# Side-chain changes in a minibinder against an Ignavibacterium protein

The most distinctive residue of this site was a tyrosine on one of the target's strands, where two helices and a loop of the starting binder converged. The target was the gliding motility-associated C-terminal domain-containing protein from Ignavibacterium, possibly just one domain of it, and the binder was a helical minibinder of 63 residues. All structures and binding outcomes here came from a prediction model, and none was measured.

Target sequence: MKTIYGSLIITILLAVTVPAQQMYFCEGVTSDGYPLNSSDVFTIPKDGGYLYVLVKLSYSIECNKVTYFIYNVDSYGNKSFDNSFYQDVNRNFNWFWRQVTFYKPGLYEIEVYDCYDYKVASGRLRIQY

Starting binder: MSTYERMVSEFLKKAEKAKKEGKFSEEAETIMNAVKPLSEHDDEESKDLVQELMQIYMQVQAQ

Folding the sequences together gives this model.
């Protein structure tokens, strides 16, 4: 009986210390919300290319709309604003995606905010020619 | 600051940078890119912001 308590405590702590990834950059999304060919680096044509941004949460979004902010990140880590847009979402869903087009290479940070102005996901993505 | 205000503020800062660099086509394009998401909503805040942004756009195009 004595060793059972130690093993249970260790198992619980390990499960709590690994947070789930909230944002994926991918070439597609399955009907059940899994990213296809996800990567942090994508090659696009010189006249532009698109990819999918998938957000996966451990909770329902509880909003009908989310807002994207896209930044360029320079070699010093400084962010400069690139673009922003809305997305209509189903408030009962805990995952959603949209297509995003890029025209220029660089390091980007994508941030997603809910309808209460809280950031719910972010990620960094390198675009190259 | 609300998401609407933050979005507009970021677009206008980007447009101002383009203006300072003499990139007037980029300035005008950036202002129009702010109009697009707001014009998809018909609440009064979005309509007011669109009207203000269109005034700025017209001034940029007149230079």
């Amino acid at each position: 009986m004595k060793t059972i308590y130690g093993s249970l405590i260790i198992t619980i702590l390990l499960a709590v210390t690994v947070p789930a990834q909230q944002m994926y950059f991918c070439e597609g999304v399955t009907s059940d919300g899994y990213p296809l060919n996800s990567s942090d680096v994508f090659t696009i044509p010189k006249d532009g290319g698109y990819l999918y941004v998938l957000v996966k949460l451990s909770y329902s979004i509880e909003c009908n709309k989310v807002t994207y902010f896209i930044y360029n990140v320079d070699s010093y880590g400084n962010k400069s604003f690139d673009n922003s847009f809305y997305q209509d979402v189903n408030r009962n869903f805990n995952w959603f995606w949209r297509q995003v087009t890029f025209y220029k290479p660089g390091l980007y940070e994508i941030e997603v905010y809910d309808c209460y102005d809280y950031k719910v996901a972010s990620g960094r993505l390198r675009i190259q020619y | 600051m609300s998401t609407y205000e933050r979005m507009v503020s970021e677009f206008l800062k980007k447009a101002e940078k383009a203006k300072k660099e003499g990139k007037f086509s980029e300035e005008a394009e950036t202002i129009m890119n702010a109009v697009k998401p707001l014009s998809e909503h018909d609440d009064e805040e979005s309509k007011d912001l669109v009207q203000e942004l269109m005034q700025i756009y017209m001034q940029v195009q007149a230079q």

That tyrosine, target Y86, shared a stretch of strands with the aromatic residues F69, Y71, F81 and Y113. Binder helix 1 lay across them and also reached the target's acidic D82, E111 and D117. Each round made one change to the current lead, meaning the best binder up to that point.

## Round 1: E10D

With E10D, the binder's predicted engagement with the target was severely impaired. Binder E10, in helix 1, had rested against target F81, and with aspartate the model could not place the binder reliably. Aspartate keeps the charge but is one methylene shorter, so reach toward the ring may have mattered, as may its poorer fit in a helix. The starting design remained the lead.

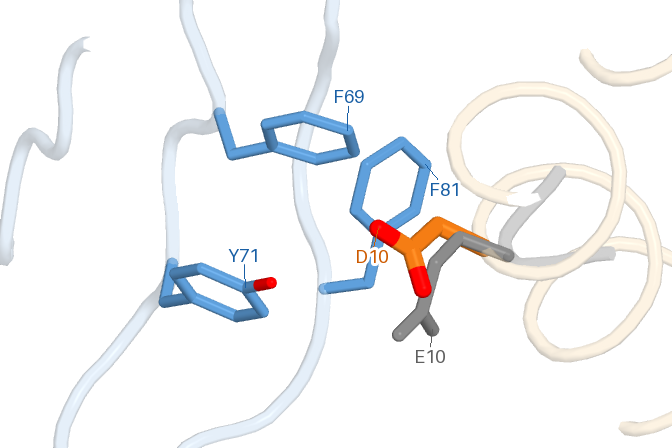
E10D laid onto the earlier pose, with the old side chain in gray, the new one in orange and target F69, Y71 and F81 in blue. The close-ups each come from a single predicted structure, whose polar contacts are dashed; some don't hold up in repeat predictions, and the text doesn't count them.

## Round 2: Y4M

A note on Y4M: predicted binding went far down. Binder Y4, in helix 1, had leaned on target Y86, and the methionine variant had no dependable docking position. A flexible chain was perhaps a poor substitute for a rigid ring, either at the interface or within the binder. Y4 stayed.

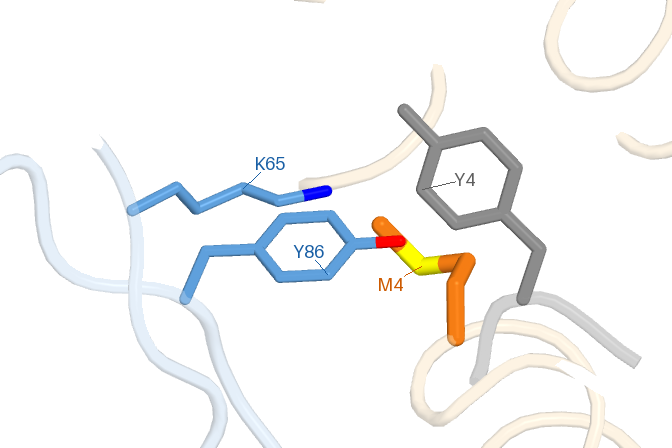
Y4M superimposed on the earlier pose, with target K65 and Y86.

## Round 3: H41R

Variant H41R behaved in the model as a greatly improved binder. The binder's loop histidine had touched target K65 and Y86. Arginine gave up the packing against K65, stayed against Y86 and added a hydrogen bond to it, while binder Y4 eased away from that ring. Its longer reach and hydrogen-bond donors probably suited the tyrosine better. H41R was carried forward as the current lead.

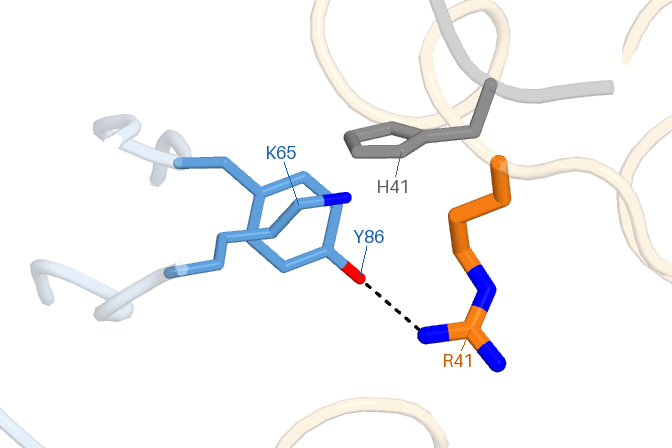
H41R with target K65 and Y86.

## Round 4: N33E

Next came N33E, and the predicted call was sharply reduced binding. Binder N33, in helix 2, had only grazed target N83 and S84, and glutamate found no lasting partner. The binder shifted, and its K14 lost the salt bridge to target D82. An extra negative charge near that acidic part of the target may have been responsible. The change was dropped.

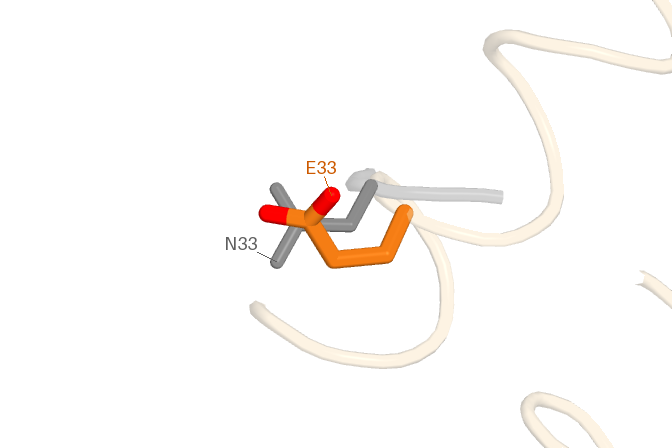
N33E with the old binder laid onto the new pose and no target residue close enough to draw.

## Round 5: R6V

In this model, R6V appeared to leave the binder far worse at binding the target. From helix 1, R6 had lain against target F69 and Y113, hydrogen-bonded to Y71 and Y113, and formed a salt bridge with E111. The valine variant could not be docked with confidence, plausibly because a short, nonpolar side chain offered neither the reach nor the polar bonds. R6 was retained.

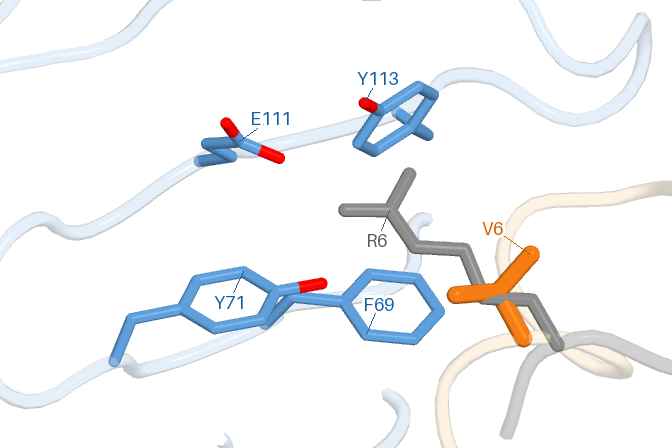
R6V laid onto the earlier pose, with target F69, Y71, E111 and Y113.

## Round 6: K14S

For K14S, the model expected binding to fall steeply. Binder K14, in helix 1, had run along target F81 and held D82 through both a salt bridge and a hydrogen bond to its backbone. Serine merely brushed F81, and binder F11 lost its contact with target N83. Both the length and the charge of lysine seemed useful, and the lead kept it.

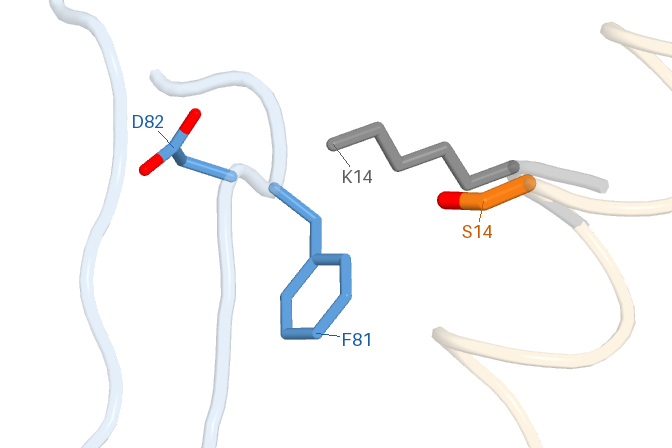
K14S with target F81 and D82.

## Round 7: S2R

When the binder took on S2R, its modelled engagement was badly impaired. Binder S2, in the loop before helix 1, had made only glancing contact with target D117. Arginine might have paired with that acid, but the model found no convincing arrangement for the complex. The contacts did not explain so large a loss, and S2 stayed.

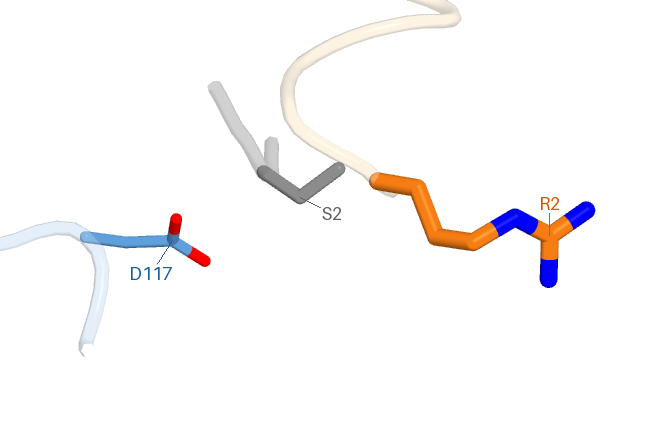
S2R superimposed on the earlier pose, with target D117.

## Round 8: E40I

On E40I, computed binding went down a long way. Binder E40, in helix 2, had sat near the similarly charged target D88. Isoleucine removed that apparent repulsion but made no consistent target contact, and the binder moved. Glutamate may have helped set the binder's orientation despite its acidic neighbour. The current lead was unchanged.

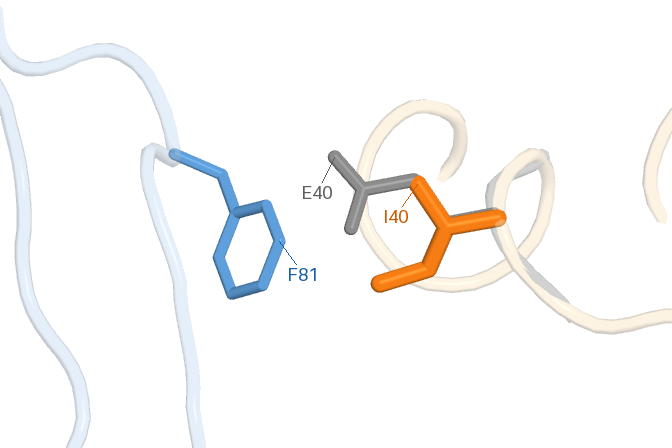
E40I with the old binder laid onto the new pose, showing target F81.

## Round 9: E52L

Variant E52L behaved as a heavily compromised binder in the prediction. E52, in binder helix 3, had no persistent contact with the target, yet leucine left the binder's placement uncertain. No lost contact at this position accounted for that, though an effect on the binder's own fold was possible. The change was discarded.

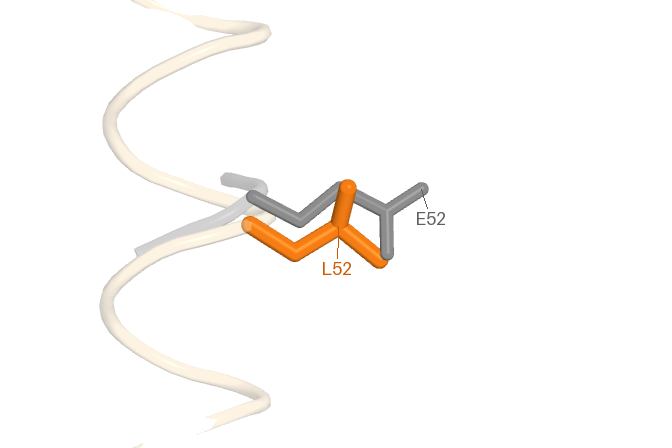
E52L laid onto the earlier pose, with no target residue near enough to draw.

## Round 10: Y4I

The predicted call on Y4I was much weaker binding. In the current lead, binder Y4 only skimmed target Y86, and isoleucine did the same, so the contacts offered no explanation. Since methionine had also fared badly, the tyrosine may have had a structural role that neither aliphatic side chain could fill. Y4 was kept again.

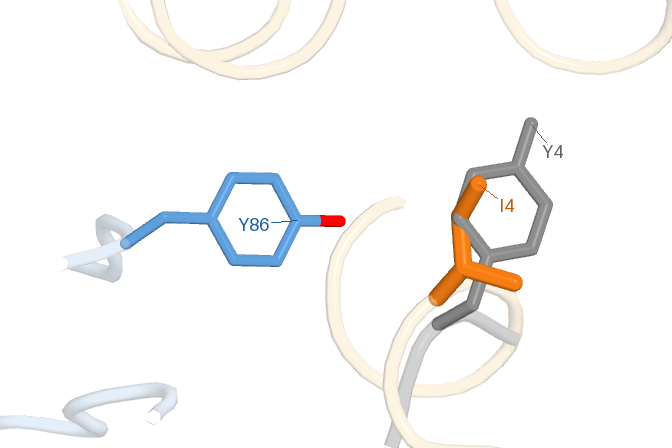
Y4I with target Y86.

## Round 11: F11Y

As modelled, F11Y left the binder far worse at binding. F11, in binder helix 1, had nestled against target F81, N83 and S84, whereas the tyrosine variant had no trustworthy placement. The only addition was a hydroxyl, which suggested a spot too tight or too sheltered for a polar tip. The lead kept F11.

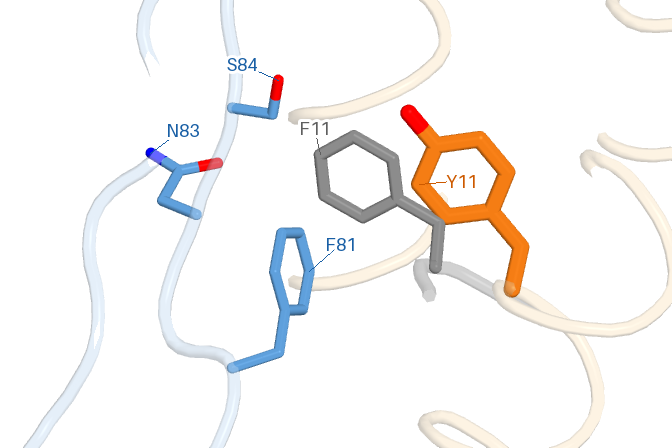
F11Y laid onto the earlier pose, with target F81, N83 and S84.

## Round 12: A15I

For A15I, the model expected binding to rise. Neither alanine nor isoleucine at this helix 1 position made sustained contact with the target, and binder M7 even lost its contact with target F85. The gain therefore looked indirect, perhaps from a larger hydrophobic side chain filling space within the binder. A15I joined H41R in the current lead.

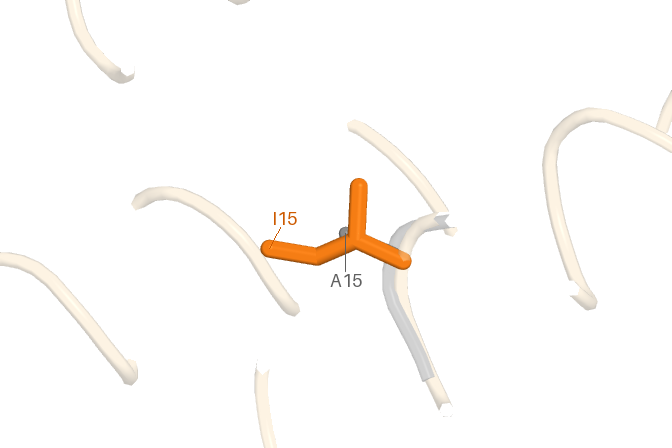
A15I, with no target residue close enough to draw.

## Round 13: R41E

Once the binder took on R41E, its predicted engagement was greatly impaired. The loop arginine had lain against target Y86 and hydrogen-bonded to it, and with glutamate the model could not settle on a bound position. Unlike histidine or arginine, glutamate brought a negative charge and no broad, flat group to lay against the ring. That may have outweighed any attraction to nearby target K65. R41 stayed.

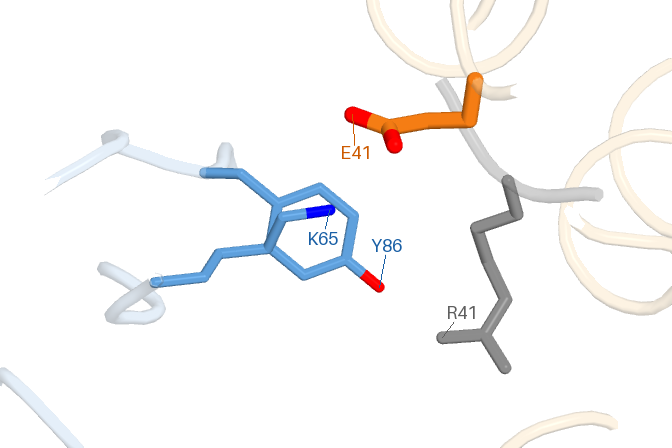
R41E superimposed on the earlier pose, with target K65 and Y86.

## Round 14: F11K

A note on F11K: modelled binding dropped sharply. Lysine replaced the binder ring that had sat against target F81, N83 and S84, and the docking again became unreliable. Together with F11Y, this suggested a preference for a wholly nonpolar side chain here. The change was not kept.

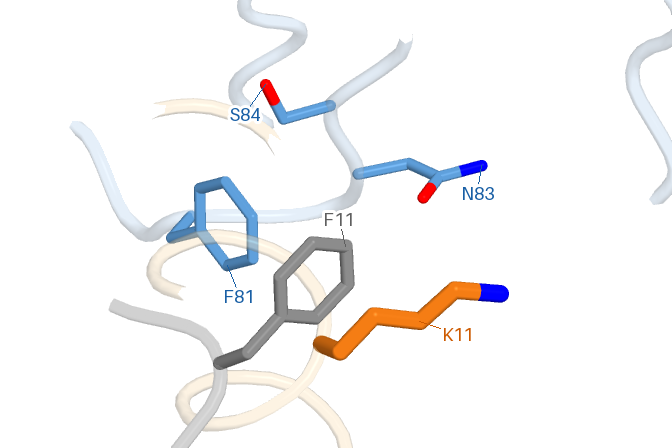
F11K laid onto the earlier pose, with target F81, N83 and S84.

## Round 15: P37A

Variant P37A came out of the model as a much poorer binder. P37, in binder helix 2, had pressed against target Y86, and the alanine variant could not be positioned with any certainty. Proline rings often sit well on aromatic faces, so alanine may have lost that fit or altered the shape of the helix. P37 remained.

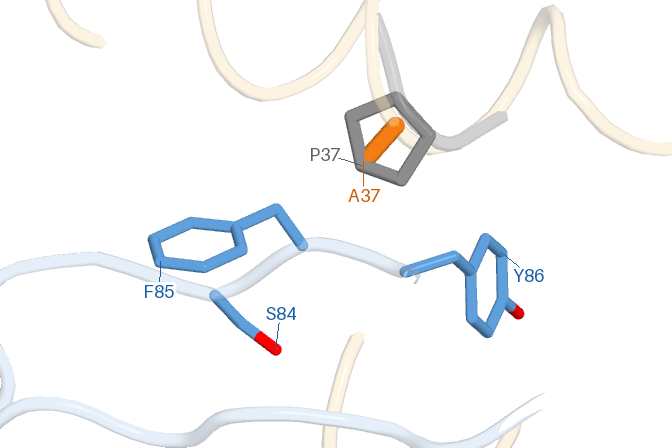
P37A laid onto the earlier pose, with target S84, F85 and Y86.

## Round 16: E27A

Next came E27A, and the predicted call was enhanced binding. This position in binder helix 2 had no regular contact with the target before or after, so the interface did not explain the gain. Alanine favors helices and may have steadied this one. E27A was carried forward with A15I and H41R.

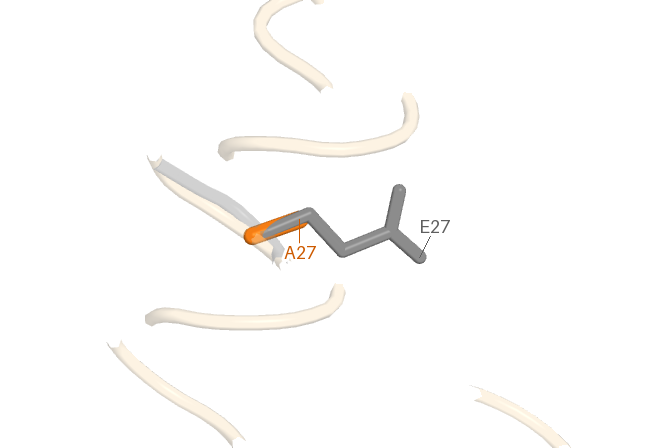
E27A, with no target residue near enough to draw.

## Round 17: E10F

In this model, E10F appeared to make the binder much worse at binding. Where binder E10 had touched target F81, phenylalanine reached F69 and Y71 as well. Elsewhere, binder E40 lost a contact it had by then made with target Y86. Wider local contact did not mean a better design, and since aspartate had also lost, glutamate's combination of length and polarity seemed to suit the position. E10 stayed.

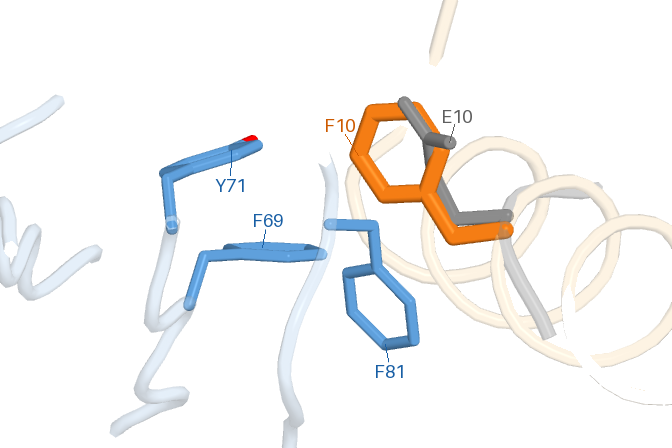
E10F with target F69, Y71 and F81.

## Round 18: T3F

For T3F, the model expected binding to fall heavily. T3, early in binder helix 1, had sat against target F69, Y113 and D117 and hydrogen-bonded to D117. Phenylalanine kept those neighbours but could not make the bond. Binder R6 also lost its packing against target Y113, as did binder R41 against target Y86, so the extra bulk may have disturbed the wider fit. The change was dropped.

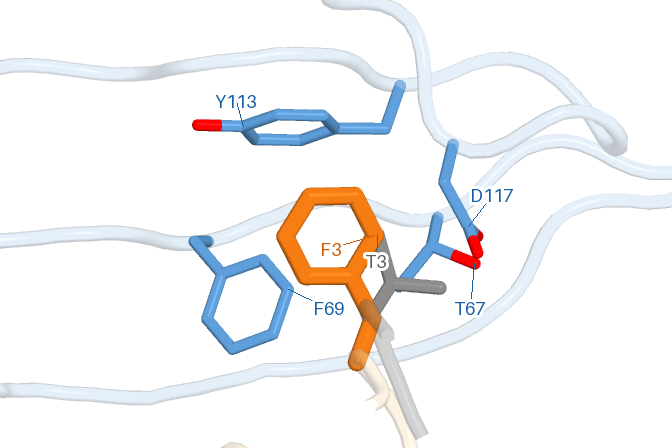
T3F with target T67, F69, Y113 and D117.

## The final design: A15I/E27A/H41R

The best design of the series carried A15I/E27A/H41R. Its predicted binding ranked far above that of the start, and the model was confident in its interface.

Final binder: MSTYERMVSEFLKKIEKAKKEGKFSEAAETIMNAVKPLSERDDEESKDLVQELMQIYMQVQAQ

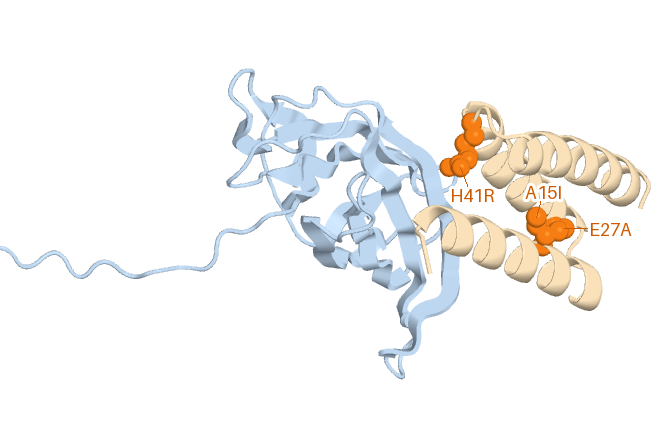
The whole final complex, with the target in pale blue, the binder in pale orange and the A15I/E27A/H41R side chains as orange spheres.

## What this target wanted from a binder

The predictions favored a helix that covered the target's aromatic strands while bonding to the acids around them. On the binder, that meant a small hydrogen-bonding T3 for target D117, a long, positive R6 for target F69, Y113 and E111, and another long, positive side chain, K14, for target F81 and D82. Between these, the binder's nonpolar M7 covered target F69, S84 and Y86, although it was never varied. Target F81 was also met by the binder's E10 and by the plain phenyl ring of F11.

Around target Y86, the model favored proline at binder position 37, glutamate at 40 and a hydrogen-bonding arginine at 41. Away from the interface it preferred binder I15 and A27, probably for indirect reasons.

The changes to avoid, going by the predictions, were shortening binder R6, E10 or K14, giving position 11 a polar tip, putting an acid at 33 or 41, and adding phenylalanine at 3 or 10, however aromatic the target surface looked. Having little or no target contact did not make a position safe to change, since every replacement tried at binder S2, Y4 and E52 was predicted to bind far worse.